Reading a Nanobody Interface on a Bacterial Nucleotidyltransferase Domain

Our target was a nucleotidyltransferase domain-containing protein from Bacteroidota, possibly one domain of a longer chain. Enzymes of this family transfer a nucleotide onto another molecule. The binder was a nanobody, a single antibody domain that reaches its target mainly through three loops, CDR1, CDR2 and CDR3. No structure or outcome here was measured: a model predicted each complex, and each effect came from comparing its interface scores.

Target sequence: MTMQIPDKVKKQIKIHDPEAQVILFGSRARGDYHTDSDWDFLILVSDHLFSKAFKYQLWDELYQLELQYDVVITGLIHAKGEWAKRKITPLYESIAKDGIEA

Starting nanobody: QVQLVETGGGSVQAGDSLTLSCAASERTRSIKQMGWYRQVPGKEREPVAALLIRFGITNYADSVEGRFTISRDNAKNTMYLRMSSLKPEDTAVYYCAAGRRLDLFGDPDYWGQGTQVTVSS

Folding the sequences together gives this model.
């Protein structure tokens, strides 16, 4: 029984923000990935925790997972309130269509 | 460690174009952002242009937008800054920079040695 990359990411992120939402998107979510495809995540954090320092901390956590599991993890980190306002962008539409909550 | 090597600097006349290159070492797997900064003696280093490798999203300093273009050749692991309509105010040491975080004008983790660009009026 091997814990999957999305579960590992969710676990690490929720240590710092238990209310965070972690959404897998891109080819790994669609199922048309290759072995070396990125793991793309949208990470929605609590508004009151959102800062440059907090983002840098979370990106450092993702980097450690990249090293440990020899994968590429791309994390888009946004505050929940600000992300809700982005409904028109092509990226938001892609994630809304194909995203899978981890 | 990531090693960054800039080339292409030099002296040109106002109105000329110049292209800077930045070659990155083979160890670029964790690099998410690359960009160009510049420094005039006696002033702080300032951002010029940056891109997010995964998404191709770019940003430019207001003073260069419309004149400079950042691009990347993924096959060669090389980033470029095409500078057009150069002004004397663009005279500076230009630094290539790279970061492990998805942050366009964030705090880079790696820096090149710098290359001088001099624009005469």
């Amino acid at each position: 029984m091997t814990m999957q990359i999305p579960d590992k990411v969710k676990k690490q992120i929720k240590i710092h923000d238990p209310e965070a939402q972690v959404i897998l998107f891109g080819s790994r979510a669609r199922g048309d990935y290759h072995t070396d495809s990125d793991w793309d995540f949208l990470i929605l954090v609590s508004d009151h925790l959102f800062s440059k320092a907090f983002k840098y901390q979370l990106w450092d956590e993702l980097y450690q997972l990249e090293l440990q599991y020899d994968v590429v993890i791309t994390g888009l980190i946004h505050a929940k309130g600000e992300w809700a306002k982005r409904k028109i962008t092509p990226l938001y539409e892609s994630i809304a269509k194909d995203g899978i909550e981890a | 460690q990531v090693q960054l090597v800039e080339t292409g600097g030099g002296s040109v006349q106002a109105g000329d174009s110049l292209t800077l290159s930045c070659a990155a070492s083979e160890r670029t797997r964790s690099i998410k952002q690359m960009g160009w900064y510049r420094q005039v003696p006696g002033k702080e280093r300032e951002p010029v242009a940056a891109l997010l490798i995964r998404f191709g999203i770019t940003n430019y300093a207001d003073s260069v937008e419309g004149r400079f273009t950042i691009s990347r050749d993924n096959a060669k692991n090389t980033m470029y800054l095409r500078m057009s309509s150069l002004k004397p105010e663009d005279t500076a040491v230009y630094y290539c920079a790279a970061g492990r975080r998805l942050d366009l004008f964030g705090d880079p983790d790696y820096w090149g040695q710098g290359t001088q660009v001099t624009v005469s009026s």

Residues were numbered sequentially along each chain. The site on the target had three parts. One was a helical face with Lys52, Lys55, Tyr56, Trp59, Asp60, Tyr63, Glu66 and Leu67. Next came a strand with Val72, Ile73, Thr74, Gly75 and Leu76. Around these lay acidic residues: Asp36, Asp38, Asp40 and Asp70. In the starting model, the binder's CDR1 set Arg29 against target Asp70 and Lys32 against Glu66. In CDR2, Arg54 faced Asp38 and Asp40, while Phe55 lay on the strand. In CDR3, Leu102 sat between Trp59 and the strand, and Asp103 and Asp107 met Tyr56.

1. The first design carried Gln33Asn in CDR1 and Arg101Tyr in CDR3. Gln33 had no steady contact with the target; Arg101 lay against Tyr56 and Trp59 and formed a salt bridge with Asp60. Predicted affinity was higher, so this design became the parent sequence. Tyr101 kept both aromatic neighbors and exchanged the salt bridge for a hydrogen bond to Asp60. Nearby, Ser30 gained a hydrogen bond to Glu66 and Arg100 a salt bridge with Asp60, although Asp107 lost its links to Lys52 and its backbone hydrogen bond to Tyr56. Asn33 still touched nothing steadily. An aromatic side chain with a hydroxyl probably suited this mixed patch, but the two mutations were not separated.

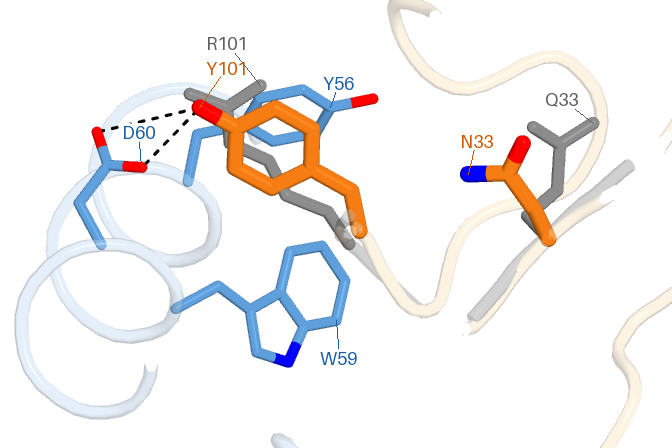
Close-up of Arg101Tyr and Gln33Asn, with the old side chains gray, the new ones orange, and target residues Tyr56, Trp59 and Asp60 blue. The close-ups each come from a single predicted structure, whose polar contacts are dashed; the text follows the consensus of the predictions, so the two can differ.

2. The next design combined Arg54Leu in CDR2 with Asp103Lys in CDR3. In the parent sequence, Arg54 formed a salt bridge with Asp40 and lay on Thr74, while Asp103 hydrogen-bonded to Tyr56 and rested against Tyr56 and Trp59. The result was a much poorer predicted binder, and the parent sequence was kept. The model could not place the complex reliably, so no new contacts can be read. Charge offers a plausible reason: Leu54 had none to offer Asp40, and Lys103 put a positive charge on the side of the site that holds Lys52 and Lys55.

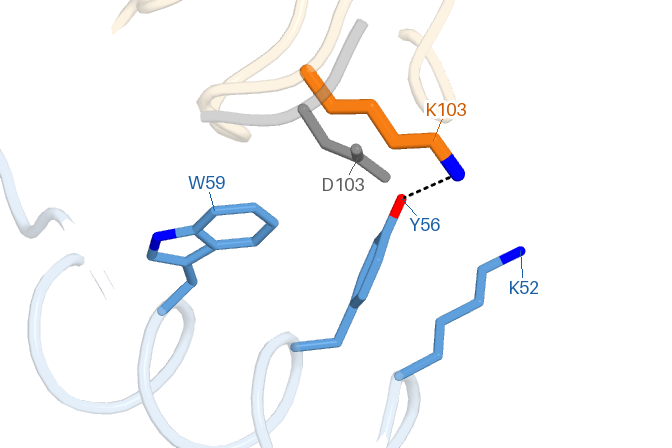
Close-up of Asp103Lys, with target residues Lys52, Tyr56 and Trp59.

3. Here the mutations were Ser30Met, Arg54Lys and Tyr101Ile, one in each loop. Ser30 had touched Tyr63 and hydrogen-bonded to Glu66; Arg54 had paired with Asp40; Tyr101 had covered Tyr56 and Trp59 and hydrogen-bonded to Asp60. This design was predicted to bind more weakly, and the parent sequence stayed in place. Met30 spread over Tyr63, Glu66 and Leu67, and Lys54 reached both Asp38 and Asp40. Ile101, however, lost Asp60, and neighboring Leu102 lost Thr74 and Leu76. Swapping polar groups for purely greasy ones beside Glu66 and Asp60 may have been the cost, though the trio cannot be untangled.

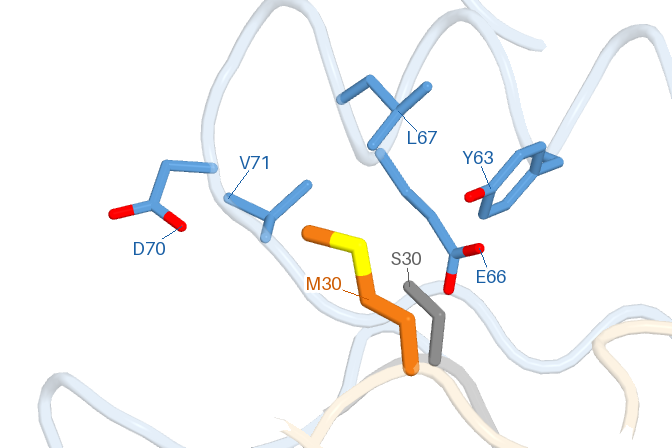
Close-up of Ser30Met, with target residues Tyr63, Glu66, Leu67, Asp70 and Val71.

4. This design had Arg54Lys, Tyr101Trp and Gly106Met. Arg54 and Tyr101 held the contacts just described, and Gly106, in CDR3, only grazed Tyr56. By the model it was far less likely to bind, and the parent sequence was retained. Lys54 again paired with Asp38 and Asp40, Trp101 still lay against Tyr56, Trp59 and Asp60, and Met106 covered Lys52 and Tyr56. Yet the hydrogen bond from position 101 to Asp60 was gone, as was the salt bridge from Arg100 to the same residue. Losing those polar links may have outweighed the extra surface covered.

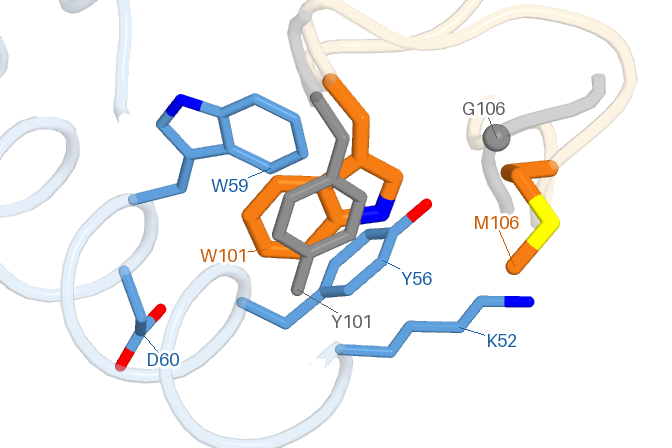
Close-up of Tyr101Trp and Gly106Met, with target residues Lys52, Tyr56, Trp59 and Asp60.

5. Three basic residues changed together: Arg29Tyr and Lys32Thr in CDR1, and Arg100Val in CDR3. Arg29 had bonded to Asp70 through both its charge and a hydrogen bond to the backbone, and had touched Val72. Lys32 had paired with Glu66 and hydrogen-bonded to the backbone of Ile73, and Arg100 had paired with Asp60 beside Tyr63. Predicted affinity was much lower, so nothing was carried forward. The model settled on no trustworthy arrangement. All three replacements were uncharged, which probably left three target acids without partners.

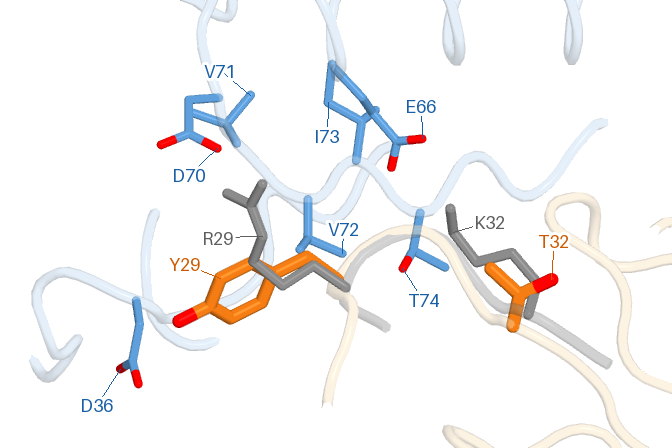
Close-up of Arg29Tyr and Lys32Thr, with the variant laid onto the earlier design's pose and target residues Asp36, Glu66, Asp70, Val71, Val72, Ile73 and Thr74 drawn.

6. Next came Arg54Lys, Leu102Tyr and Asp103Glu. Arg54 had paired with Asp40, Leu102 had nestled against Trp59, Thr74 and Leu76, and Asp103 had served Tyr56 and Trp59. This was a poorer predicted binder, and the parent sequence stood. On paper, much looked healthy. Lys54 paired with Asp38 and Asp40, Tyr102 kept all three neighbors, and Glu103 held its hydrogen bond to Tyr56 while adding a salt bridge with Lys55. Asp107 regained its links to Lys52 and Tyr56. Against that, Glu103 no longer lay against Tyr56, and Phe55 lost Thr74. The contacts do not clearly explain the drop, and no single mutation can be blamed.

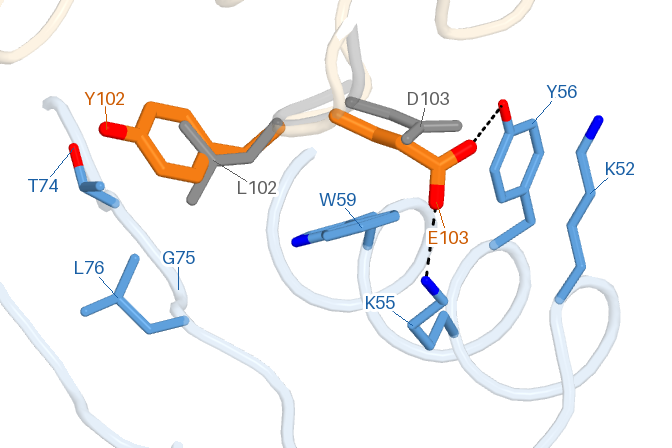
Close-up of Leu102Tyr and Asp103Glu, with target residues Lys52, Lys55, Tyr56, Trp59, Thr74, Gly75 and Leu76.

7. Arg54Ala and Tyr101His made up the following design. Arg54 had its salt bridge with Asp40 and its contact with Thr74; Tyr101 had its aromatic neighbors and its hydrogen bond to Asp60. The design was predicted to bind far more weakly, leaving the parent sequence unchanged. His101 kept Tyr56, Trp59 and the hydrogen bond, while Ala54 only brushed Thr74. Arg100 also lost its salt bridge with Asp60. A short, uncharged side chain at 54 could not answer Asp40, a likely part of the loss.

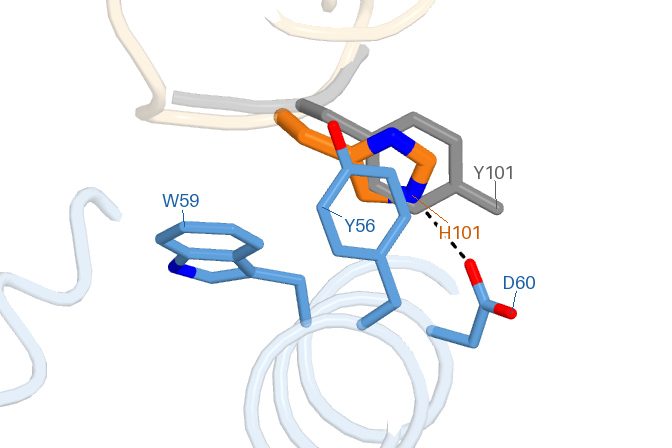
Close-up of Tyr101His, with target residues Tyr56, Trp59 and Asp60.

8. Two CDR3 neighbors changed here: Tyr101Arg, restoring the starting residue, and Leu102Asp. Tyr101 had worked on Tyr56, Trp59 and Asp60, and Leu102 on Trp59, Thr74 and Leu76. By the model, this design was much less likely to bind, and it was set aside. Arg101 recovered its salt bridge with Asp60 and stayed on both aromatics. Asp102 gave up all of leucine's packing for one hydrogen bond to the backbone of Gly75, and Ser30 lost Tyr63 and Glu66. A charged group probably suited that greasy pocket badly, though the pair was tested only together.

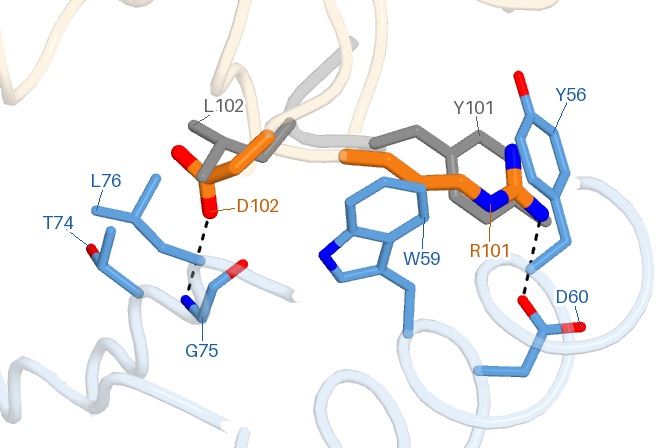
Close-up of Leu102Asp and Tyr101Arg, with target residues Tyr56, Trp59, Asp60, Thr74, Gly75 and Leu76.

9. The mutations were Lys32Tyr in CDR1 and Tyr101Leu in CDR3. Lys32 had paired with Glu66 and hydrogen-bonded to the backbone of Ile73; Tyr101 had covered Tyr56 and Trp59 and bonded to Asp60. Predicted affinity fell steeply, and the parent sequence was kept. With no dependable placement from the model, the new contacts remain unknown. One likely factor was polarity: Tyr32 lacked the charge to pair with Glu66, and Leu101 had no group to hydrogen-bond with Asp60.

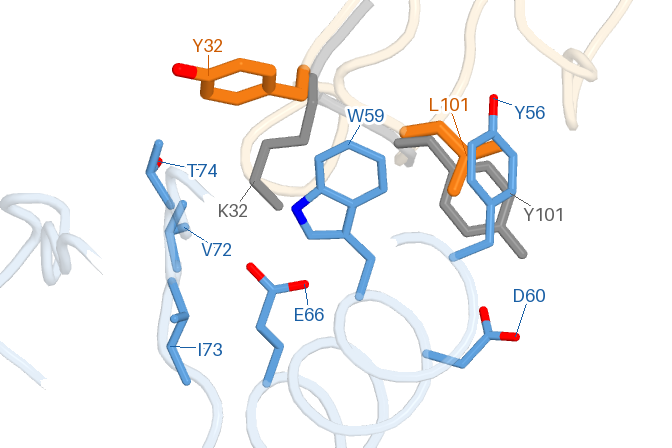
Close-up of Lys32Tyr and Tyr101Leu, with the variant laid onto the earlier design's pose and target residues Tyr56, Trp59, Asp60, Glu66, Val72, Ile73 and Thr74 drawn.

10. This design joined Arg29Tyr with Leu102Ala and Asp103Thr. Arg29 had held Asp70 and touched Val72, Leu102 had bridged Trp59 and the strand, and Asp103 had hydrogen-bonded to Tyr56. It proved a far poorer predicted binder, so the parent sequence remained. Tyr29 kept Val72 but lost Asp70. Ala102 and Thr103 each kept only Trp59, and the salt bridge between Arg100 and Asp60 disappeared. Smaller side chains in CDR3 and a missing charge in CDR1 plausibly added up, in shares we could not assign.

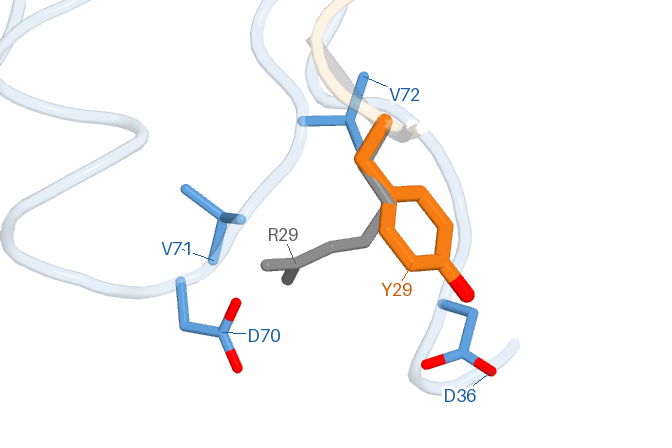
Close-up of Arg29Tyr, with target residues Asp36, Asp70, Val71 and Val72.

11. Arg29Phe, Tyr101Asp and Leu102Tyr came together next. The old residues had held Asp70 and Val72, then Tyr56, Trp59 and Asp60, then Trp59, Thr74 and Leu76. The design was predicted to bind much more weakly and was not carried forward. The model gave no reliable view of the new side chains. Charge is again a reasonable suspect, since Asp101 would have brought a negative group toward Asp60 while Phe29 removed the positive one that had faced Asp70.

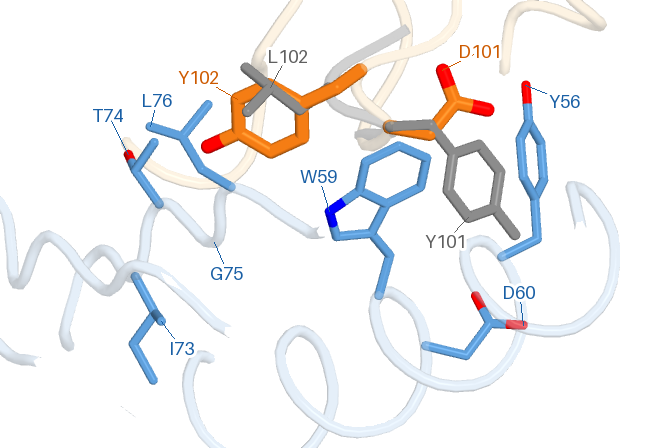
Close-up of Leu102Tyr and Tyr101Asp, with the variant laid onto the earlier design's pose and target residues Tyr56, Trp59, Asp60, Ile73, Thr74, Gly75 and Leu76 drawn.

12. The trio here was Asn33Tyr, Leu102Phe and Gly106Tyr. Asn33 had made no steady contact, Leu102 had filled the space by Trp59, Thr74 and Leu76, and Gly106 had skimmed Tyr56. By the model, binding was far less likely, and the parent sequence held. The predicted placement was too uncertain to interpret. All three mutations added aromatic bulk, and crowding is a possible reason, but no contact confirms it.

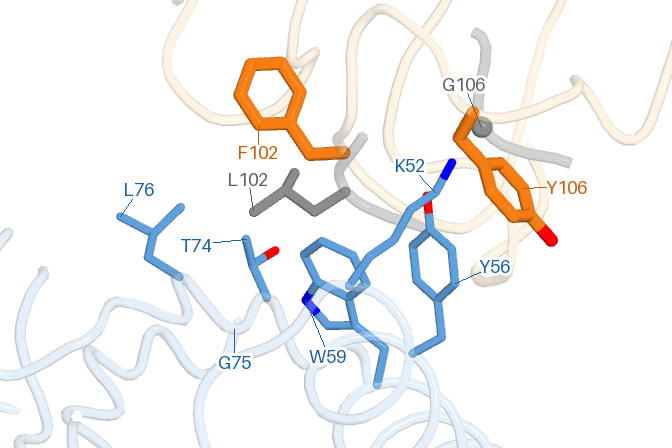
Close-up of Leu102Phe and Gly106Tyr, with target residues Lys52, Tyr56, Trp59, Thr74, Gly75 and Leu76.

13. Phe55Leu in CDR2 was paired with Gly106Tyr in CDR3. Phe55 had lain across Thr74 and Leu76, and Gly106 had hardly met Tyr56. This was a much poorer predicted binder, and the parent sequence continued unchanged. Tyr106 did settle against Tyr56, and Arg54 added a contact with Asp38, but Leu55 kept only a faint touch on Leu76. The smaller, non-aromatic side chain may have covered too little of the strand, although Gly106Tyr could also have contributed.

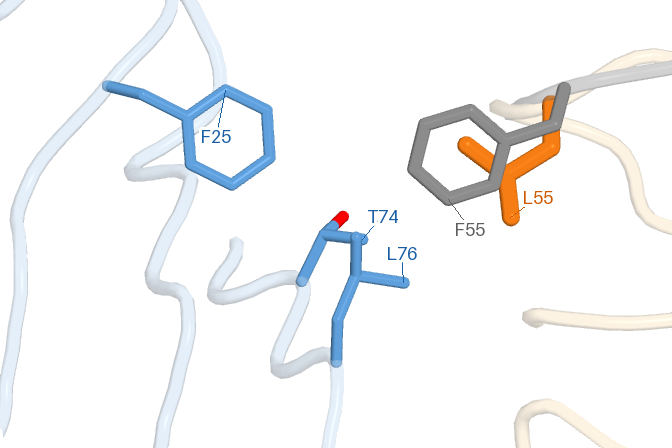
Close-up of Phe55Leu, with target residues Phe25, Thr74 and Leu76.

14. This design held Lys32Asn and Leu102Phe. Lys32 had supplied the salt bridge with Glu66 and the hydrogen bond to the backbone of Ile73; Leu102 had packed between Trp59 and the strand. Predicted affinity was much lower, and neither mutation was kept. The model did not commit to a position for the binder. Asn32 is shorter than lysine and uncharged, so the loss of the partner for Glu66 is a fair guess, with the share of Phe102 unknown.

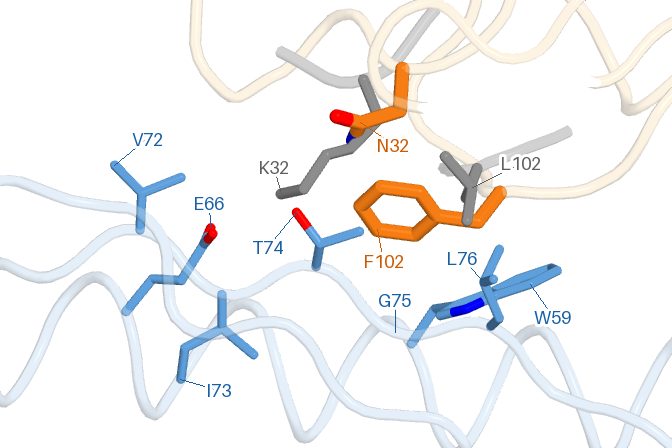
Close-up of Leu102Phe and Lys32Asn, with target residues Trp59, Glu66, Val72, Ile73, Thr74, Gly75 and Leu76.

15. Ser30Thr, Leu102Asn and Asp103Pro were tried as a set. Ser30 had touched Tyr63 and hydrogen-bonded to Glu66, Leu102 had packed on Trp59, Thr74 and Leu76, and Asp103 had hydrogen-bonded to Tyr56. The set was predicted to bind far more weakly, so the parent sequence survived. Again the interface could not be modelled with confidence. Asn102 was polar where leucine had been greasy, and Pro103 had no side-chain group to hydrogen-bond with Tyr56; either could have hurt.

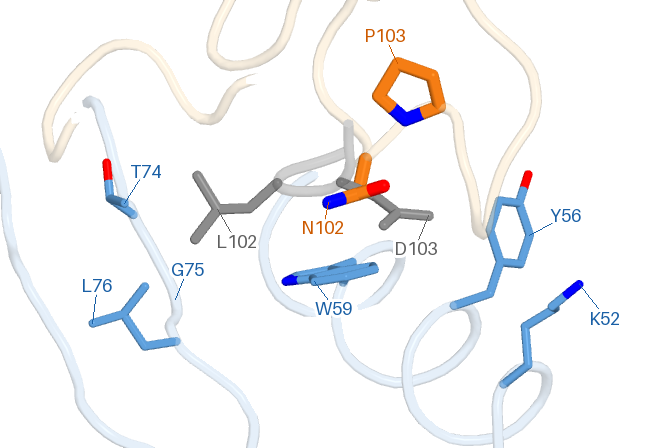
Close-up of Leu102Asn and Asp103Pro, with target residues Lys52, Tyr56, Trp59, Thr74, Gly75 and Leu76.

16. Tyr101Arg and Leu102Asp returned, now with Phe105Trp. Tyr101 and Leu102 had their familiar contacts, and Phe105, also in CDR3, had no steady one. The outcome was a much poorer predicted binder, and the parent sequence was left as it was. Arg101 paired with Asp60, Asp102 made only its hydrogen bond to the backbone of Gly75, and Trp105 still touched nothing steadily. Ser30 again lost Tyr63 and Glu66. The same inference applies: an acid probably replaced leucine's greasy packing poorly.

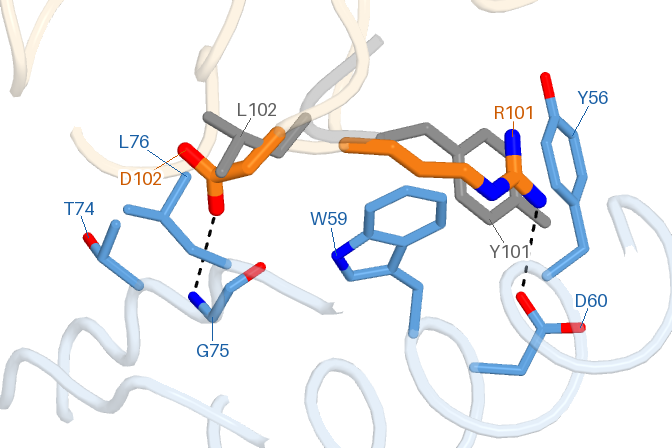
Close-up of Leu102Asp and Tyr101Arg, with target residues Tyr56, Trp59, Asp60, Thr74, Gly75 and Leu76.

17. The mutations were Phe55Tyr, Asp103Gly and Gly106Trp. Phe55 had covered Thr74 and Leu76, Asp103 had engaged Tyr56 and Trp59, and Gly106 had sat at the edge of Tyr56. By the model this design was far less likely to bind, and the parent sequence was retained. No firm complex emerged, so contacts cannot settle the matter. Gly103 had no side chain with which to replace aspartate's contacts, which may be part of the answer.

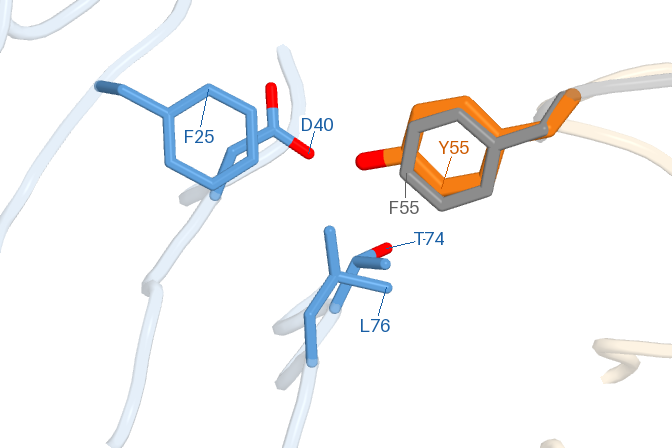
Close-up of Phe55Tyr, with target residues Phe25, Asp40, Thr74 and Leu76.

18. This design combined Thr28Asn and Ser30Tyr in CDR1 with Asp103Glu in CDR3. Thr28 had no steady contact, Ser30 had touched Tyr63 and hydrogen-bonded to Glu66, and Asp103 had hydrogen-bonded to Tyr56 while lying on Tyr56 and Trp59. It was a better predicted binder and became the parent sequence. Tyr30 spread over Tyr63, Glu66, Leu67 and Val72, with hydrogen bonds to Asp70 and the backbone of Glu66. Glu103 kept its earlier contacts and added a salt bridge with Lys55, while Asn28 stayed idle. Tyrosine's larger ring and hydroxyl plausibly suited this mixed surface, but the mutations were not tested apart.

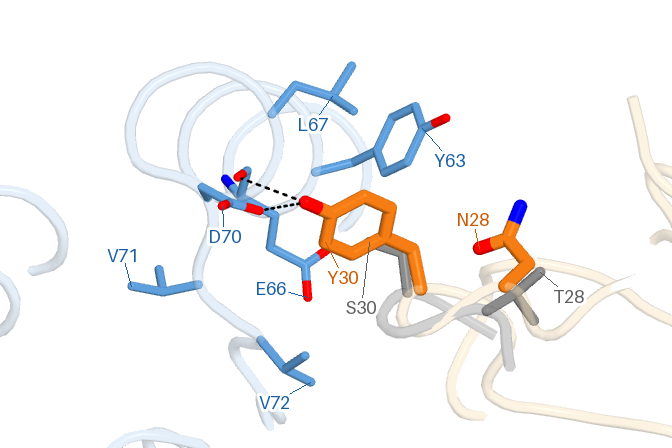
Close-up of Ser30Tyr and Thr28Asn, with target residues Tyr63, Glu66, Leu67, Asp70, Val71 and Val72.

That eighteenth design was the best overall. Its predicted affinity was far higher than the starting nanobody's, and the model placed the complex with confidence. It carried Thr28Asn, Ser30Tyr, Gln33Asn, Arg101Tyr and Asp103Glu.

Best design: QVQLVETGGGSVQAGDSLTLSCAASERNRYIKNMGWYRQVPGKEREPVAALLIRFGITNYADSVEGRFTISRDNAKNTMYLRMSSLKPEDTAVYYCAAGRYLELFGDPDYWGQGTQVTVSS

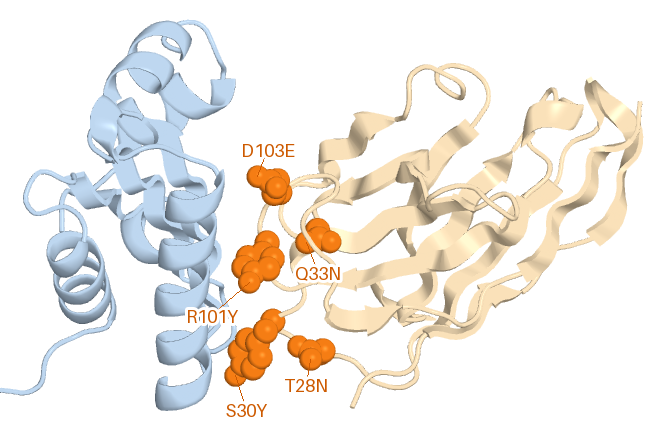
The whole final complex, with the target pale blue, the binder pale orange, and the side chains that differ from the start shown as orange spheres.

So what did this target want from a binder? The predictions favored positive charge opposite its acids: Arg29 for Asp70, Lys32 for Glu66, Arg54 for Asp38 and Asp40, and Arg100 for Asp60. Designs that lost charge at these positions all fared much worse, always alongside other mutations. Lysine at 54 kept the salt bridges, yet appeared only in designs that fell short, so arginine remained the safer choice.

On the strand, the predictions favored Phe55 and Leu102. Every replacement at either position came in a weaker design, whether smaller, polar or aromatic. Against the helix, Tyr101 combined ring contacts with a hydrogen bond to Asp60, and none of its substitutes appeared in an improved design. Tyr30 did a similar double duty beside Glu66 and Asp70.

Position 103 favored an acid near Tyr56 and Lys55. Glutamate appeared in one weaker design and in the best one, so its value seemed to depend on its companions. Gly106 was best left small, since every bulky replacement came with a large predicted loss, though never alone. Above all, the predictions advised against removing a charge that already had a partner, or putting polar groups into the greasy pocket around Leu102.